A lone tryptophan sat among the strand residues of the binding site on this target, a SnoaL-like domain protein from Roseovarius. The site also included loops and a helix bearing acidic and hydrophobic side chains.

Target sequence: MSDHDHLMDLFQRYEAALQSGDSGACAACYAEDAEYVASAMAPVRGRAAIRDLHDELFLVGVKKWSLHVRSITVSGWMAYSRQAVLSDGTGSDVMLVAVKGTDGVWLIQAEAEIPRR

Starting nanobody: EVQLLESGGGLVQPGGSLRLSCAASGFTFERAFMSWVRQAPGKGPEWVSGISSTGGIIYYADSVKGRFTISRDNSKNTLYLQMNSLRAEDTAVYYCAKFSTRGGFLYIDYRGQGTLVTVSS

Folding the sequences together gives this model.
């Protein structure tokens, strides 16, 4: 499989984890030292803290998730992907940065909300 | 109608302490991510601290870590901010903020009128 195909598989696993409300599966898509950046709060750092954030999102009732991959650009062991995240009839644009570890596994290294213009 | 009413601001000397309170109504408080946001004179808003709906997960901006403590009492629909070791740069209007979600990200849904904290010798 190409790196693009592996990245699509990663993003599909993340979407499925979101749709199932499984914060552990969501966090497993992120690198151990990953960063999650939203415009309204300080960055959340580390897989454990990212898991806790997903728990809160599910607890407050976020549902009906879908991810729409708009682009993937691969450069060696790094990639970035512009996507739309939809839930409950609303959406956000995001930039995801993924890295390929020495084991050949791609994980999300950073996810950042792109503010609307 | 959502209402957020901050109190507890005032004038304090550097090194002093204040405790802010926010009385909430018009929504299910125990199911909302809550935060304090501040705005210093002539500057944009700065997120200070956030607390999960149950109180089990707490976040701080680097500028206040170790000095400020956020807490909530879901039985009283009240959010708190204990501010210790206050500095001149902590001078701001402090707002209680109710968060909601859009596309999987937390954003400020409502904020109150604010309470002024002035740290001055």
């Amino acid at each position: 499989m190409s790196d693009h195909d592996h990245l699509m598989d990663l993003f599909q696993r993340y979407e499925a984890a979101l749709q199932s409300g499984d914060s552990g599966a969501c966090a497993a898509c992120y690198a151990e030292d990953a960063e999650y950046v939203a415009s309204a709060m300080a960055p959340v750092r580390g897989r454990a803290a990212i898991r806790d954030l997903h728990d809160e999102l599910f607890l407050v009732g976020v549902k009906k998730w879908s991810l729409h991959v708009r682009s993937i650009t691969v450069s060696g062991w790094m990639a970035y992907s512009r996507q739309a995240v939809l839930s409950d009839g609303t959406g956000s644009d995001v930039m995801l940065v993924a890295v390929k570890g020495t084991d050949g596994v791609w994980l999300i290294q950073a996810e950042a909300e792109i503010p609307r213009r | 109608e959502v209402q957020l009413l901050e109190s507890g601001g005032g004038l304090v000397q550097p090194g002093g302490s204040l405790r802010l309170s926010c009385a909430a109504s018009g929504f299910t408080f125990e199911r909302a991510f809550m935060s304090w946001v501040r705005q210093a004179p002539g500057k944009g808003p700065e997120w200070v601290s956030g607390i999960s709906s149950t109180g089990g997960i707490i976040y701080y901006a680097d500028s206040v870590k170790g000095r400020f403590t956020i807490s909530r009492d879901n039985s009283k629909n009240t959010l708190y901010l204990q501010m210790n070791s206050l500095r001149a740069e902590d001078t701001a209007v402090y707002y209680c903020a109710k968060f909601s979600t859009r596309g999987g990200f937390l954003y400020i849904d409502y904020r109150g009128q604010g309470t002024l904290v002035t740290v001055s010798s």

Every structure and binding outcome here was computed, not measured. Numbering is sequential along each chain and follows no antibody scheme.

Initially, the nanobody's CDR1 and CDR2 loops met the helix around target Glu56, its framework Trp47 lay against target Ala40 to Ala42, and CDR3 reached the strands. Each variant was made from the best design so far, the reference, and compared with it.

## Position 101

The first mutation was threonine 101 to phenylalanine, in CDR3, where the threonine rested against target Val62. In simulations of the complex, this variant was predicted to bind less favorably than the reference. No reliable pose emerged, but the ring was probably too bulky.

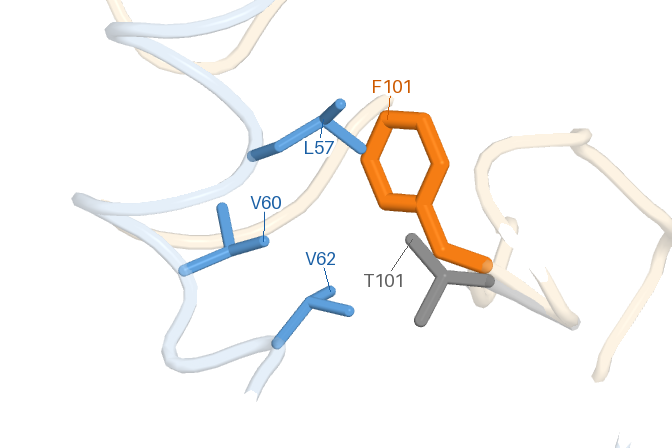
Threonine 101 (gray) to phenylalanine (orange), with target Leu57, Val60 and Val62 (blue). Dashes in these pictures mark polar contacts in a single prediction; the description keeps to bonds found in a majority of the models.

## Position 102

Arginine 102 to threonine changed a CDR3 residue that hydrogen-bonded through its backbone to target Ser92 and lay near the like-charged target Arg116. Predicted engagement waned sharply, leaving no dependable pose. Any relief of repulsion was apparently outweighed by losing the arginine.

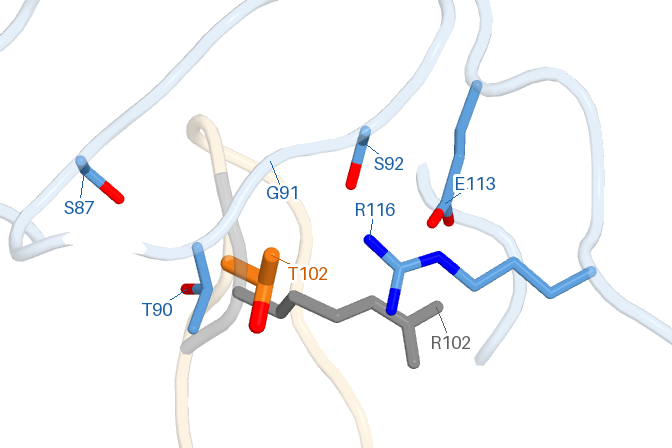
Arginine 102 to threonine, with target Ser92 and Arg116.

## Position 104

Glycine 104 to leucine added a side chain where the CDR3 backbone hydrogen-bonded to target Tyr36. The binder was predicted to be more potent and became the reference. Leucine kept that bond and nestled against target Tyr14, Leu18, Trp65 and Val85, probably filling a hydrophobic pocket that glycine had left empty.

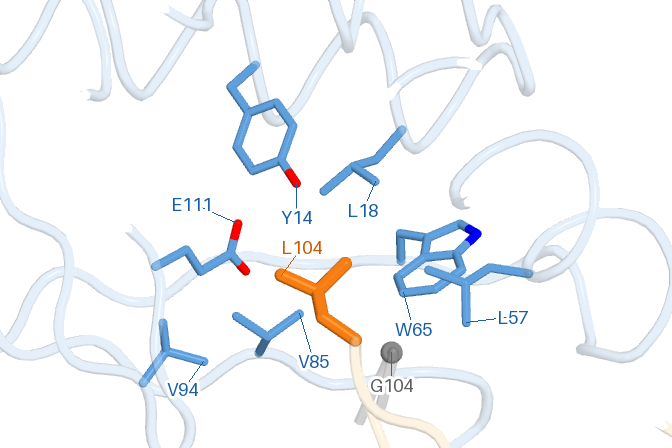
Glycine 104 to leucine, with target Tyr14, Leu18, Trp65 and Val85.

## Position 32

Alanine 32 to arginine enlarged a CDR1 residue that only grazed target Glu56 and Val60. The modelled complex was far less stable, and its geometry uncertain. Despite the nearby acid, there may have been no room for arginine.

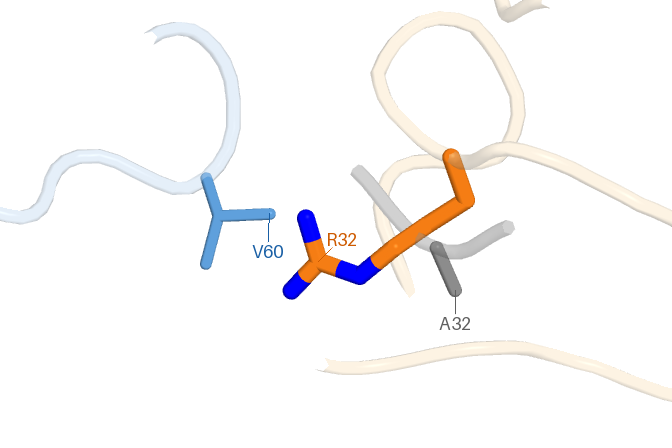
Alanine 32 to arginine, with target Val60.

## Position 53

Serine 53 to methionine replaced a CDR2 residue whose hydroxyl and backbone both hydrogen-bonded to target Glu56. This binder greatly underperformed the reference in the predictions and could not be placed reliably. The likely cost was the hydroxyl, whose bond methionine cannot supply.

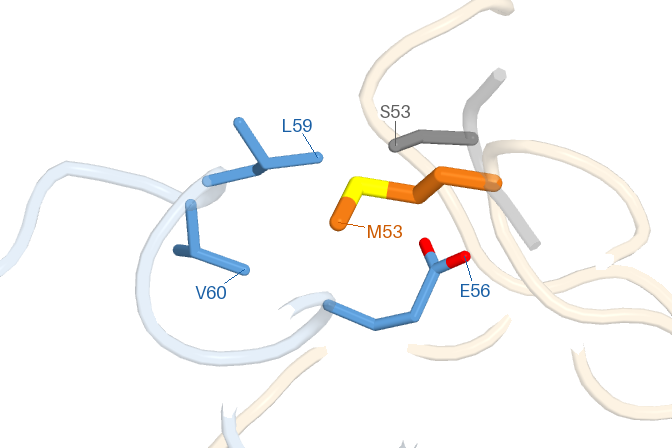
Serine 53 to methionine, with target Glu56, Leu59 and Val60.

## Position 104

Leucine 104 to glutamate put a charge where the leucine touched target Tyr14, Leu18, Trp65 and Val85. Computed binding was far less favorable than the reference's, with no trustworthy pose. Burying a carboxylate among those largely nonpolar groups would presumably cost too much in lost hydration.

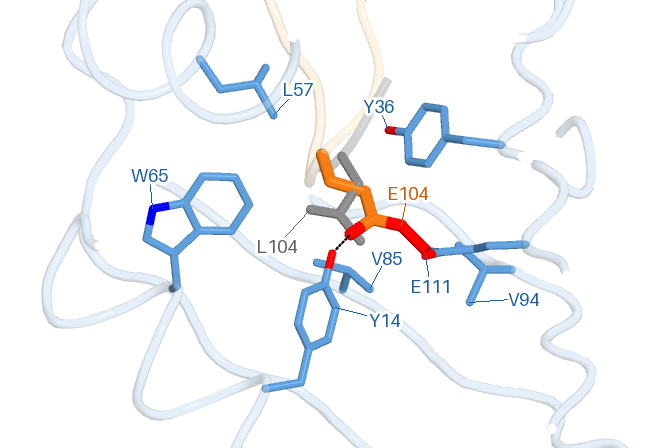
Leucine 104 to glutamate, with target Tyr14, Trp65, Val85 and Glu111.

## Position 103

Glycine 103 to alanine added a methyl where CDR3 skimmed target Trp65, Val85, Ser87 and Thr90 to Ser92. Predicted engagement persisted about unchanged, and glycine was kept. Alanine touched target Val85 and Gly91, but contacts elsewhere came and went, perhaps cancelling any benefit.

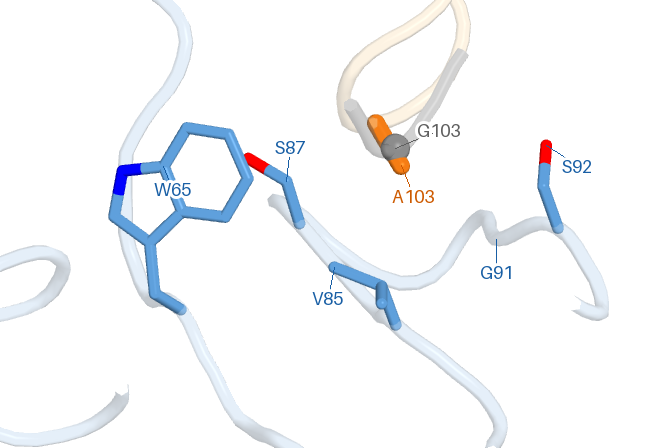
Glycine 103 to alanine, with target Trp65, Val85 and Gly91.

## Position 99

Phenylalanine 99 to leucine removed a CDR3 ring that leaned on target Ala40. The binder was predicted to be less potent than the reference. Leucine still reached Ala40, so the contacts did not readily explain the loss.

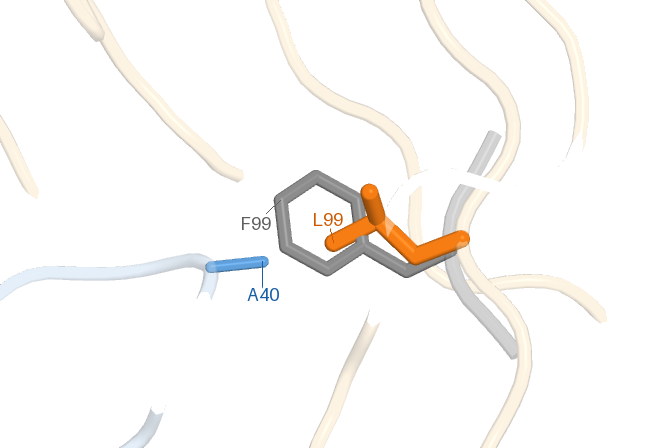
Phenylalanine 99 to leucine, with target Ala40.

## Position 52

Serine 52 to arginine lengthened a CDR2 residue in glancing contact with target Glu56. The computed complex was much less stable and had no well-defined pose. Arginine's bulk probably mattered more than its complementary charge.

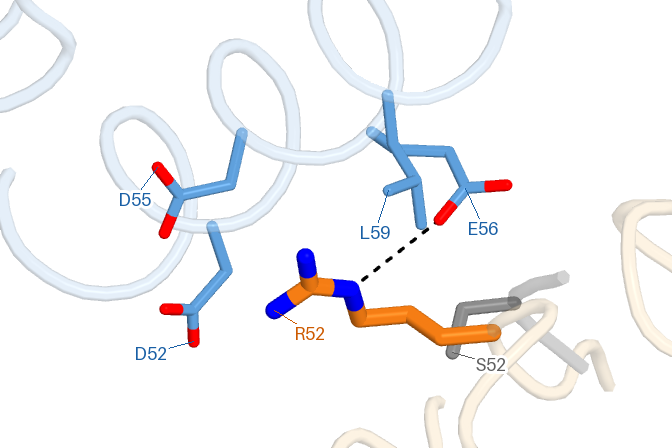
Serine 52 to arginine, with target Asp52, Asp55 and Glu56.

## Position 101

Threonine 101 to valine exchanged a hydroxyl for a methyl on a residue that now only brushed target Leu57, Val60 and Gly61. In the predictions this binder far outperformed the reference, and replaced it. Valine settled against target Leu57 and Val62, suggesting that this patch preferred a nonpolar group of threonine's size to a large ring.

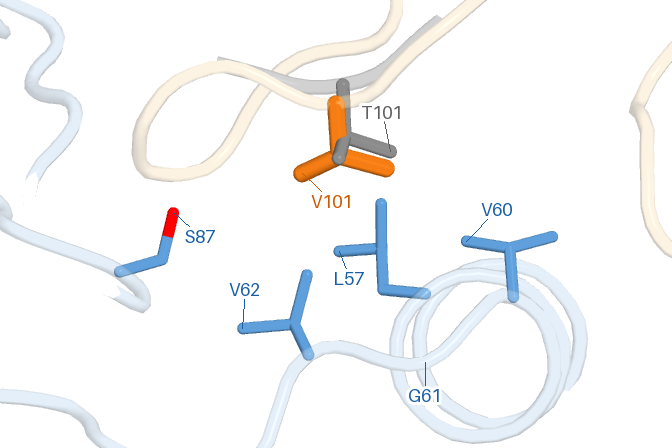
Threonine 101 to valine, with target Leu57, Val60 and Val62.

## Position 31

Arginine 31 to lysine kept the charge of a CDR1 residue that hydrogen-bonded to the backbone of target Leu59. The variant was predicted to bind about as favorably as the reference, and arginine stayed. Lysine merely grazed target Val60, so the lost bond probably contributed little.

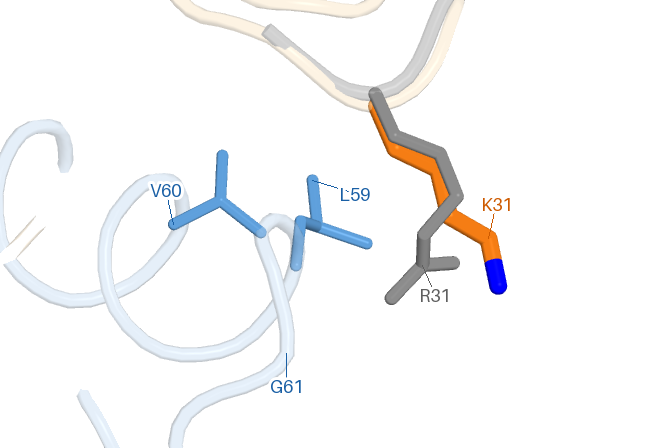
Arginine 31 to lysine, with target Leu59, Val60 and Gly61.

## Position 53

Serine 53 to asparagine substituted a larger polar group at the residue doubly hydrogen-bonded to target Glu56. Modelled engagement fell steeply. Asparagine found no lasting partner, and binder Trp47 traded target Ala40 and Met41 for Glu56. Polarity alone apparently could not reproduce serine's fit.

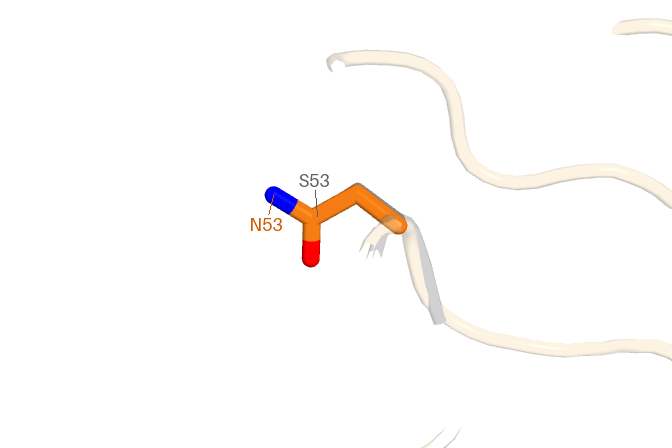
Serine 53 to asparagine, with the old binder laid onto the new pose and no target residue near enough to draw.

## Position 52

Serine 52 to arginine was tried again, now with Val101 in the binder and the serine resting against target Glu56. The binder was predicted to be far less potent. That was despite salt bridges to target Asp52, Asp55 and Glu56, which perhaps did not repay the cost of desolvating and accommodating so long a side chain.

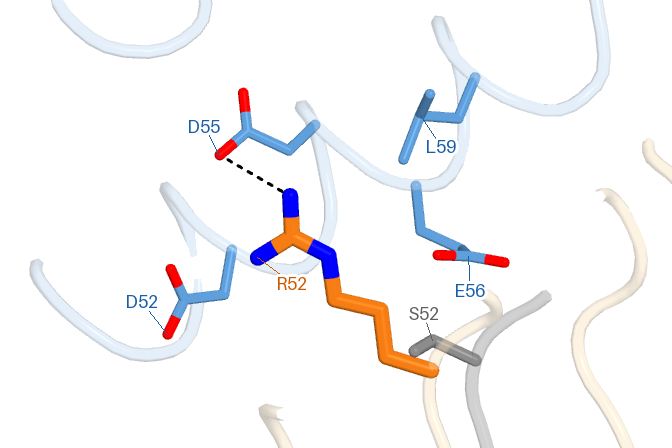
Serine 52 to arginine, with target Asp52, Asp55, Glu56 and Leu59.

## Position 102

Arginine 102 to glycine stripped the side chain from a residue now lying against target Thr90 and Gly91. The predicted complex was far less stable, with no reliable pose. Together with the threonine result, this suggested that arginine supported the packing or shape of CDR3.

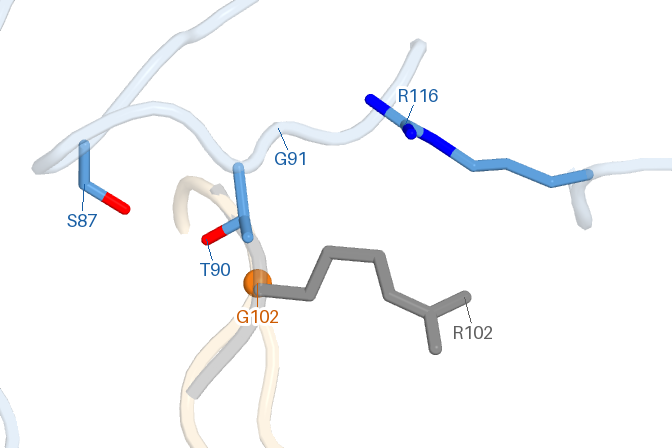
Arginine 102 to glycine, with target Thr90, Gly91 and Arg116.

## Position 53

Serine 53 to arginine offered target Glu56 a positive charge in place of its hydroxyl partner. In the models, this binder fell far short of the reference. Arginine made no consistent contact, and binder Trp47 and Phe99 both lost target Ala40. Again, the position seemed to need serine's short reach.

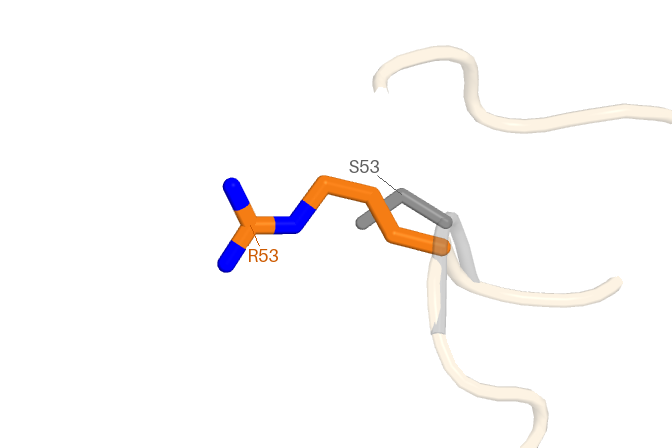
Serine 53 to arginine, with the old binder laid onto the new pose and no target residue near enough to draw.

## Position 105

Phenylalanine 105 to leucine shrank a CDR3 residue that lay across target Tyr36, Ala38, Ser92, Val94, Ala112 and Glu113. Modelled binding was far less favorable. The pose shifted and leucine met target Ala40 and Met41 instead, implying that the broad ring had anchored the loop on the strands.

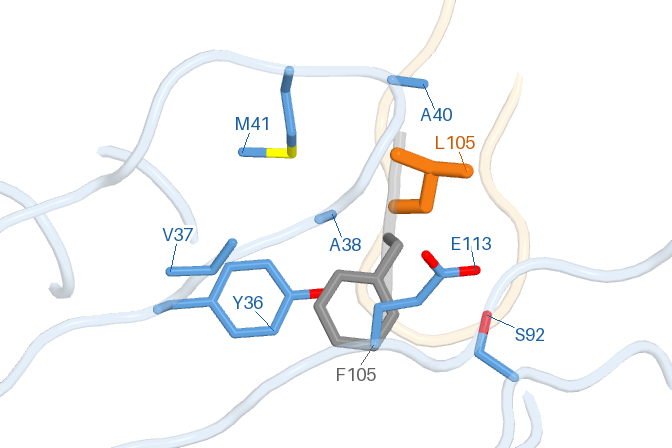
Phenylalanine 105 to leucine, with target Tyr36, Ala38, Ala40 and Met41.

## Position 107

Tyrosine 107 to threonine shortened a CDR3 residue that leaned on target Glu113 and hydrogen-bonded to it. Predicted engagement intensified, making this the reference. Threonine only brushed target Ala40, but binder Phe105 gained contacts with target Val37 and Glu111. The benefit may have been indirect, letting that ring seat better.

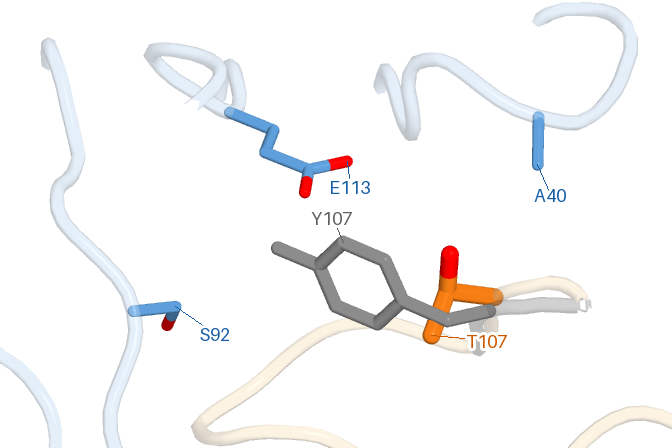
Tyrosine 107 to threonine, with target Ala40, Ser92 and Glu113.

## Position 103

Glycine 103 to serine altered a residue whose backbone now hydrogen-bonded to target Ser87 and Thr90. The computed complex was much less stable, and its pose uncertain. Since an earlier reference had tolerated alanine, either the hydroxyl fitted poorly or the loop may since have settled more tightly.

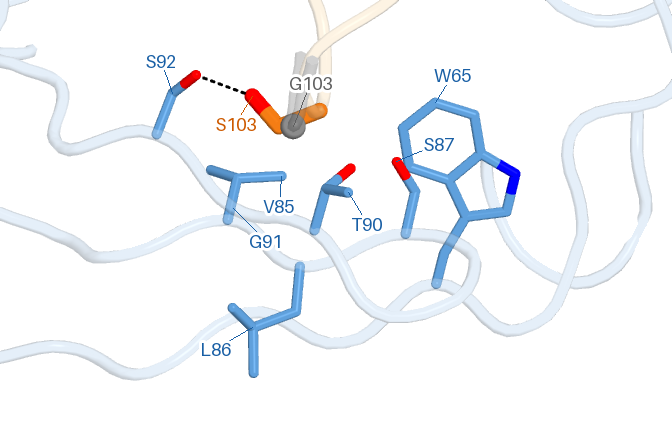
Glycine 103 to serine, with target Val85, Ser87 and Thr90.

## Position 99

Phenylalanine 99 to methionine put a flexible chain in place of the ring against target Ala40. Predicted potency dropped below the reference's. Methionine scarcely reached Ala40, and with leucine also worse, a flat, rigid ring seemed the better match.

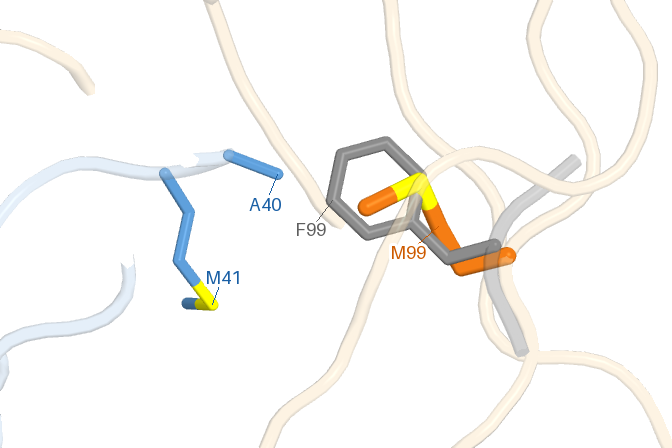
Phenylalanine 99 to methionine, with target Ala40 and Met41.

## The resulting design

The best design combined glycine 104 to leucine, threonine 101 to valine and tyrosine 107 to threonine, and was predicted to bind far better than the start.

Final sequence: EVQLLESGGGLVQPGGSLRLSCAASGFTFERAFMSWVRQAPGKGPEWVSGISSTGGIIYYADSVKGRFTISRDNSKNTLYLQMNSLRAEDTAVYYCAKFSVRGLFLTIDYRGQGTLVTVSS

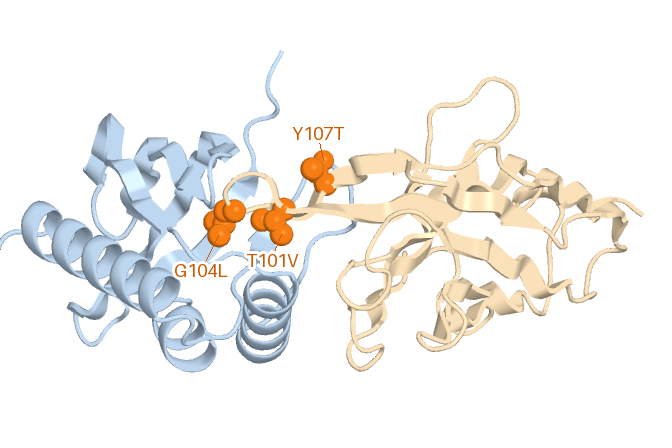
The final complex, with the target pale blue, the binder pale orange and the side chains that differ from the start as orange spheres.

## What this target wanted

The predictions favored a largely hydrophobic CDR3 with side chains of the right size: compact Val101 against target Leu57 and Val62, Leu104 beside target Val85, aromatic Phe105 across the strands and Phe99 on target Ala40. They also favored keeping binder Arg102, a minimal residue at 103, and threonine over tyrosine at 107.

In CDR2, they favored small Ser52 and hydrogen-bonding Ser53 against target Glu56. Binder Phe33, Trp47, Ile57, Tyr59 and Leu106 completed the modelled interface but were never varied, while position 31 accepted lysine as well as arginine.

The predictions argued against a large ring at binder position 101, an acid at 104, losing the rings at 99 or 105, and enlarging Ser53. They also disfavored arginine at 32, 52 or 53, however inviting the target's acidic helix looked.